# Reshaping a minibinder against ribonuclease VapC

The target is VapC, a bacterial ribonuclease. Its binding site combines hydrophobic helical surfaces, a strand edge and several charged side chains. The binder is an 89-residue minibinder. All structures are computed, and each change in binding reflects a model's assessment of the interface, not a measurement.

Target sequence: MAERRMAYLLDTHIWIWWMIGADPLRSSPARERIARAIDEESARVSVISVWEVGMLEAHKRISLTVDVETWTRQALSSPGLSLAPLTPDIALASSRLPGEIHGDPADRMLIATARSLGATLVTRDRRILEYSQAGHVTTLAV

Starting binder: SRRQLLFLLYQFYLKLQIRFRPDDPFNPDGDGPRDERRDFRNFEREAREFLDRLPRRERREGERIYREFIRIYRQDPRGLDAFLQRYAR

Every change is made in the binder, and each mutant is compared with the working design, the best so far, which is initially the starting binder.

## The loop, first helix and strand

The first mutant changes aspartate 24 to proline and phenylalanine 26 to glutamine, which is predicted to compromise affinity. Asp24 forms a salt bridge with target Arg61, while Phe26 rests against target Thr12, His13, Ile16 and Leu56. Neither replacement holds a steady contact, and neighboring loop contacts also disappear. Either change could be responsible.

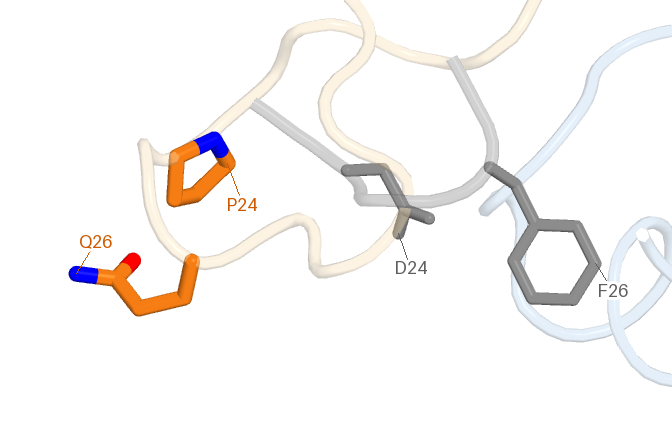
Aspartate 24 to proline and phenylalanine 26 to glutamine, with the old binder overlaid on the new pose (old side chains gray, new orange; target residues, blue elsewhere, are too distant to draw). These views use one predicted model apiece and draw its polar contacts as dashes; some don't hold up in repeat predictions, and the text doesn't count them.

Changing leucine 14 to lysine and arginine 19 to glutamine is expected to make binding neither stronger nor weaker. Helix position 14 gives up packing on target Met19 but hydrogen-bonds to target Gln74, perhaps compensating. Strand position 19 keeps its backbone pairing with target Ser63. The working design stays unchanged.

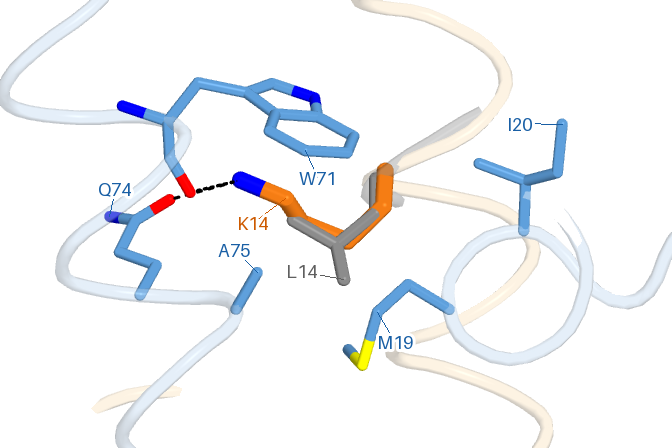
Leucine 14 to lysine, near target Met19, Trp71 and Gln74.

With glutamine 11 changed to lysine, the binder is expected to bind less tightly. In the first helix, Gln11 hydrogen-bonds to the backbone of target Trp18 and packs against target Met19 and Ile20. Lysine retains only the Met19 contact, suggesting that the neutral amide fits better.

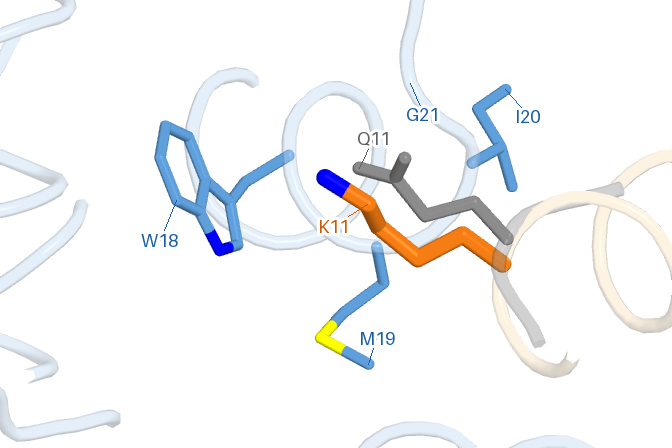
Glutamine 11 to lysine, beside target Trp18, Met19 and Ile20.

Changing glutamine 11 to tyrosine leaves predicted affinity greatly diminished. The ring touches target Trp18 through Gly21, but the hydrogen bond is again missing, and binder Phe7 loses target Trp18 and Met19. Extra bulk apparently cannot replace a well-placed polar group.

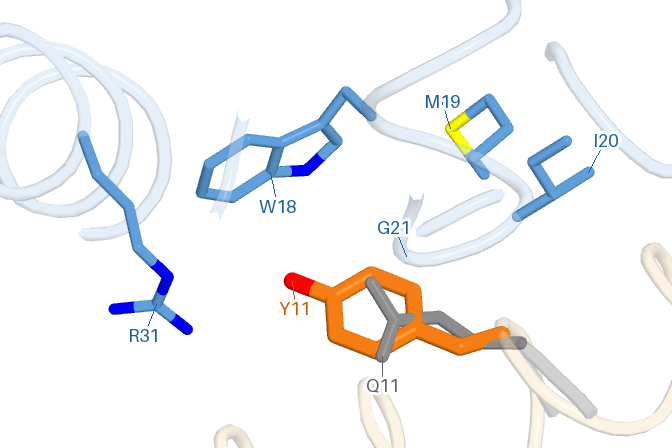
Glutamine 11 to tyrosine, beside target Trp18, Met19, Ile20 and Gly21.

Carrying tyrosine 13 to serine, the binder is predicted to attach about as firmly. This helix tyrosine only grazes target Gln74, so there is probably little to lose when serine makes no lasting contact. The change is not kept.

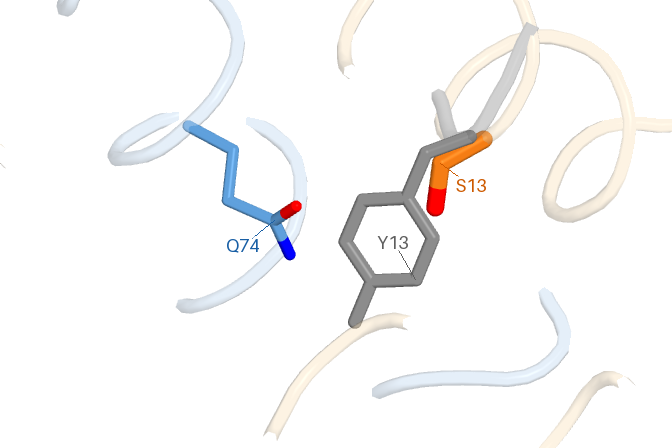
Tyrosine 13 to serine, near target Gln74.

Changing arginine 19 to serine spares predicted affinity and is also set aside. Both residues pair with target Ser63 through the backbone, an interaction that needs no particular side chain.

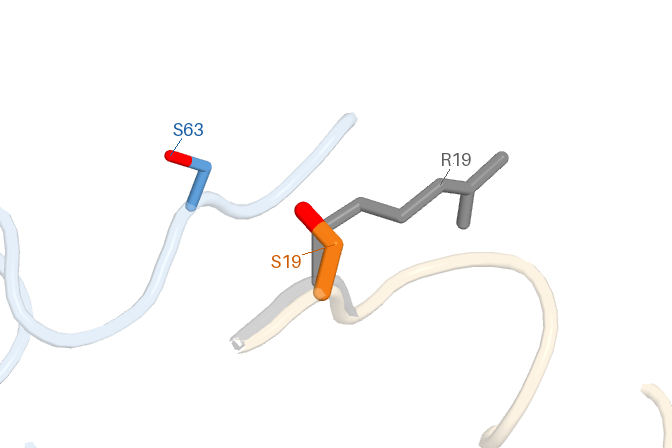
Arginine 19 to serine, opposite target Ser63.

There is reason to expect that changing arginine 21 to alanine and proline 25 to valine weakens binding. Arg21, just beyond the strand, pairs backbones with target Arg61, which alanine only brushes. The backbone bond from position 25 moves from target His13 to Trp17, and binder Ile18 and Phe20 lose some packing. The paired changes seem to disturb the strand's seating.

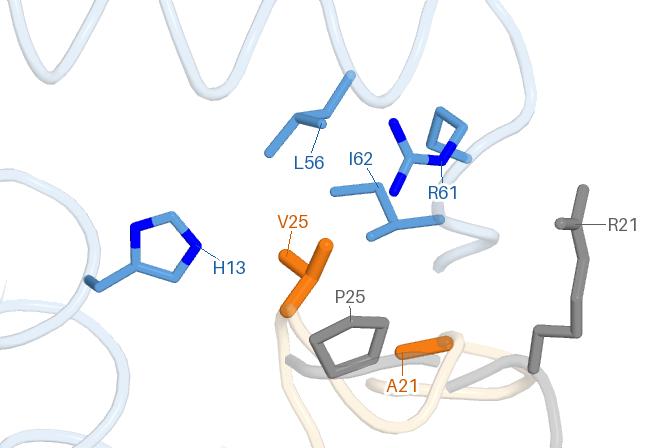
Arginine 21 to alanine and proline 25 to valine, with the old binder overlaid on the new pose, near target His13, Leu56, Arg61 and Ile62.

With asparagine 27 changed to leucine, the binder is expected to bind less tightly. Both loop residues merely skim target Trp17, so contacts do not explain the loss. Asparagine often stabilizes turns and may help shape this loop.

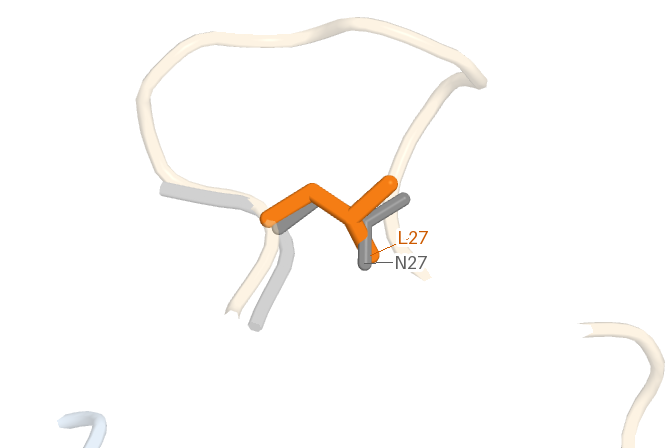
Asparagine 27 to leucine, with no target residue close enough to draw.

Changing isoleucine 18 to leucine and aspartate 81 to serine leaves predicted affinity about level. On the strand, leucine covers the same hydrophobic patch of target Ile62, Leu64 and Trp71. Position 81, in the fourth helix, stays at the fringe of target Gln74. Neither change is carried forward.

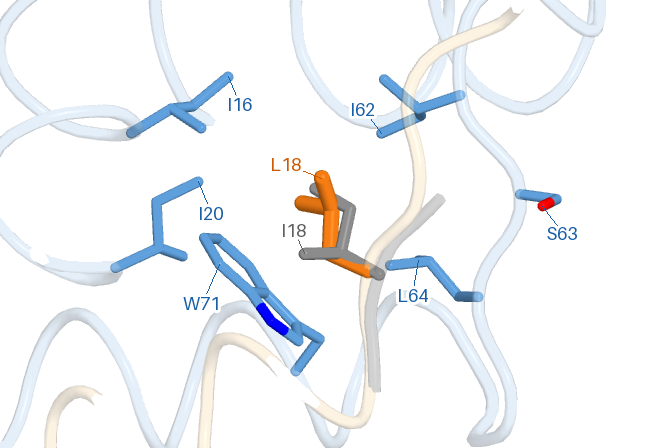
Isoleucine 18 to leucine, near target Ile62, Leu64 and Trp71.

Carrying lysine 15 to proline and phenylalanine 26 to proline, the binder is predicted to attach far less firmly. Position 15 still touches target Ile20, but nearby binder Leu14 loses its backbone bond to target Trp71. Position 26 loses target Thr12 and Ile16. A proline-distorted helix, the missing ring or both could be responsible.

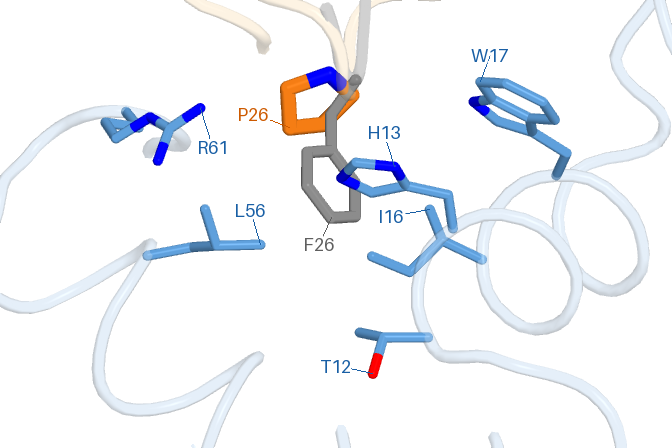
Phenylalanine 26 to proline, near target Thr12, His13, Ile16 and Leu56.

Changing lysine 15 to glutamate and arginine 21 to glycine severely compromises predicted affinity. Packing on target Ile20 and backbone pairing with target Arg61 both survive, and only position 21's packing on Arg61 goes. That hardly explains so large a drop, though reversed charge or glycine's flexibility may contribute.

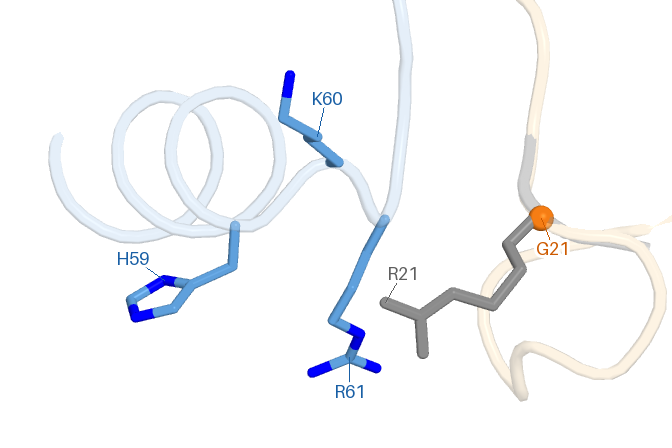
Arginine 21 to glycine, near target His59, Lys60 and Arg61.

Changing phenylalanine 20 to arginine is expected to make binding much weaker. From the strand, Phe20 nestles among target Ile16, Ile20 and Ile62. Arginine finds no stable partner, and binder Asp24 loses its salt bridge with target Arg61. This greasy pocket probably cannot accommodate a charge.

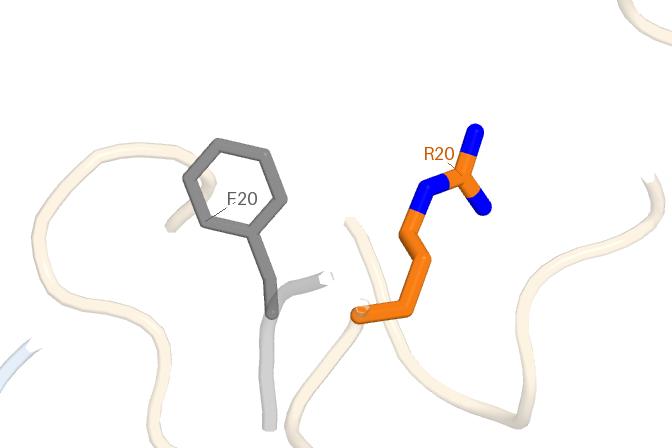
Phenylalanine 20 to arginine, with the old binder overlaid on the new pose and no target residue close enough to draw.

## The helices and the edges of the site

With tyrosine 10 changed to arginine, the binder is expected to bind more tightly. Tyr10, in the first helix, packs on target Met19 and hydrogen-bonds to the backbone of target Gln74. Arginine also bonds to Gln74 but lies against target Ser77. Meanwhile, binder Asp81 gains a salt bridge with target Arg73, and binder Leu84 meets Gln74. A flexible polar side chain may let the fourth helix settle closer. This mutant becomes the working design.

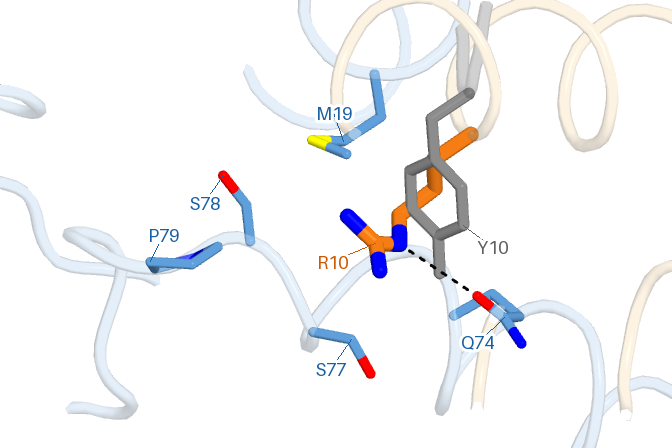
Tyrosine 10 to arginine, near target Met19, Gln74 and Ser77.

Changing asparagine 42 to arginine leaves predicted affinity essentially unchanged. Asn42, in the second helix, has no persistent target contact. Arginine reaches target Asp23 to form a salt bridge but also approaches the positive target Arg26, so attraction and repulsion may cancel. The working design stands.

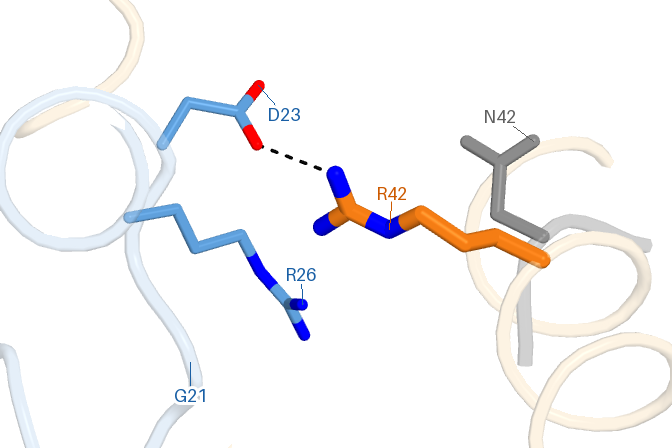
Asparagine 42 to arginine, near target Asp23 and Arg26.

Carrying leucine 14 to phenylalanine and leucine 16 to phenylalanine, the binder is predicted to attach less firmly. Position 14 still packs on target Met19, Trp71, Gln74 and Ala75 but loses its backbone bond to Trp71, while position 16 remains marginal to target Thr65. Binder Arg10 also loses its bond to Gln74. One or both rings may crowd the first helix.

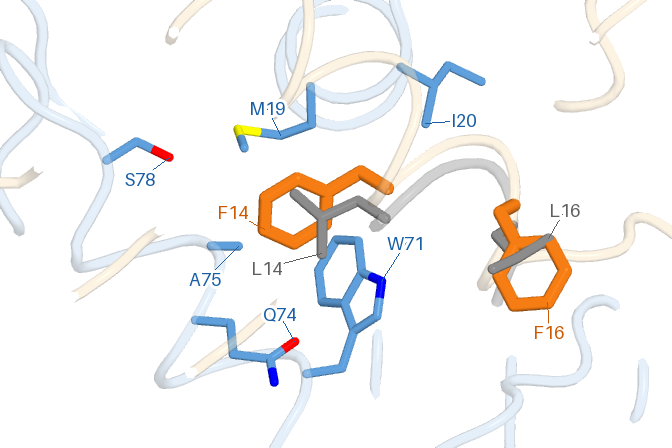
Leucines 14 and 16 to phenylalanine, with target Met19, Trp71, Gln74 and Ala75.

## The strand, loop and second helix

Changing arginine 19 to lysine spares predicted affinity and is not adopted. As with glutamine and serine, the backbone pairing with target Ser63 persists, again suggesting that the side chain matters little.

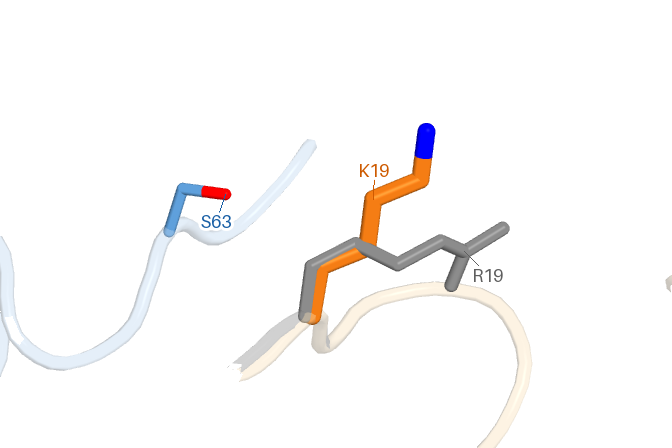
Arginine 19 to lysine, opposite target Ser63.

Changing proline 25 to histidine is expected to make binding neither stronger nor weaker. This loop position keeps its backbone bond to target His13 and adds packing against it, apparently to little effect. Proline stays.

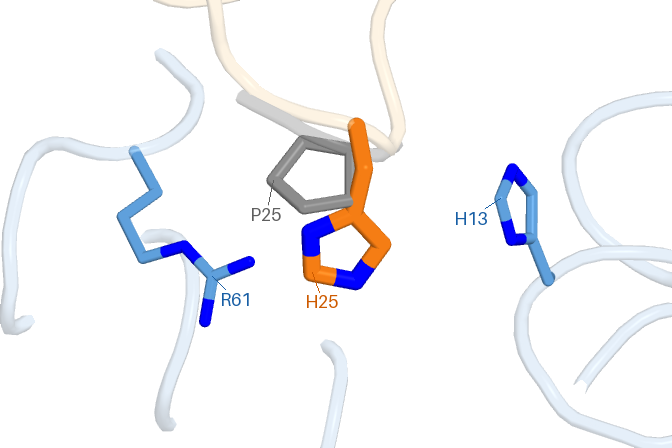
Proline 25 to histidine, near target His13 and Arg61.

With phenylalanine 20 changed to tyrosine and asparagine 42 to arginine, the binder is expected to bind more tightly. Tyr20 keeps target Ile16 and Ile62, trades target Ile20 for His13 and Trp17, and hydrogen-bonds to His13. Arg42 again sits by target Asp23 and Arg26. Since Arg42 alone made little difference, tyrosine is the likelier source of the gain, though it is never tried alone. Both changes are kept.

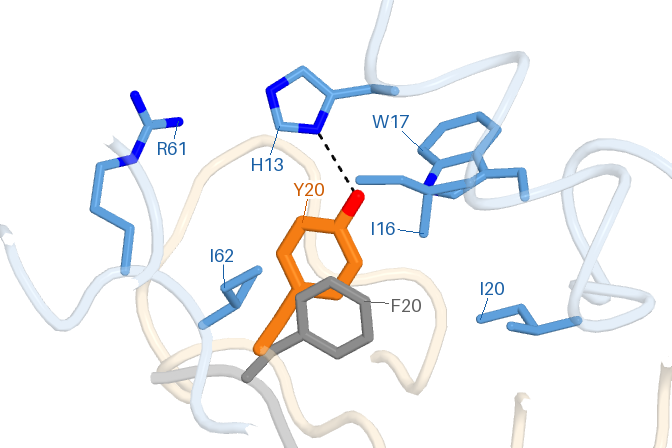
Phenylalanine 20 to tyrosine, among target His13, Ile16, Trp17 and Ile62.

## The whole interface

The best design overall carries Arg10, Tyr20 and Arg42. It is predicted to bind far better than the starting binder, with a confidently modelled interface.

Final binder: SRRQLLFLLRQFYLKLQIRYRPDDPFNPDGDGPRDERRDFRRFEREAREFLDRLPRRERREGERIYREFIRIYRQDPRGLDAFLQRYAR

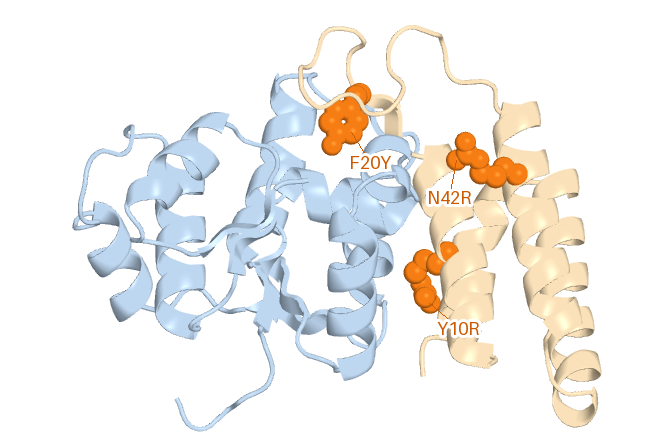
The final complex, with the target pale blue, the binder pale orange and side chains that differ from the start as orange spheres.

Against VapC, the predictions favor a binder whose strand pairs with the backbone around target Arg61 to Thr65 and presents hydrophobic side chains. Binder position 18 suits isoleucine or leucine. Position 20 needs an aromatic ring, apparently best as tyrosine reaching target His13, while position 19 tolerates varied polar residues.

In the first helix, they favor glutamine at 11 for the backbone of target Trp18, and arginine at 10 beside target Gln74, with binder Asp81 bridging to target Arg73. Binder Phe7 and Leu14 cover target Met19, although lysine at 14 is tolerated. Lys15, Arg21, Asp24 and Phe26 of the binder are prudent to keep, though they are only ever changed in paired mutants.

The predictions argue against a charge at 20, lysine or tyrosine at 11, phenylalanines at both 14 and 16, and leucine in place of Asn27. Added contacts at the rim, as at 25 or 42, offer little predicted gain by themselves.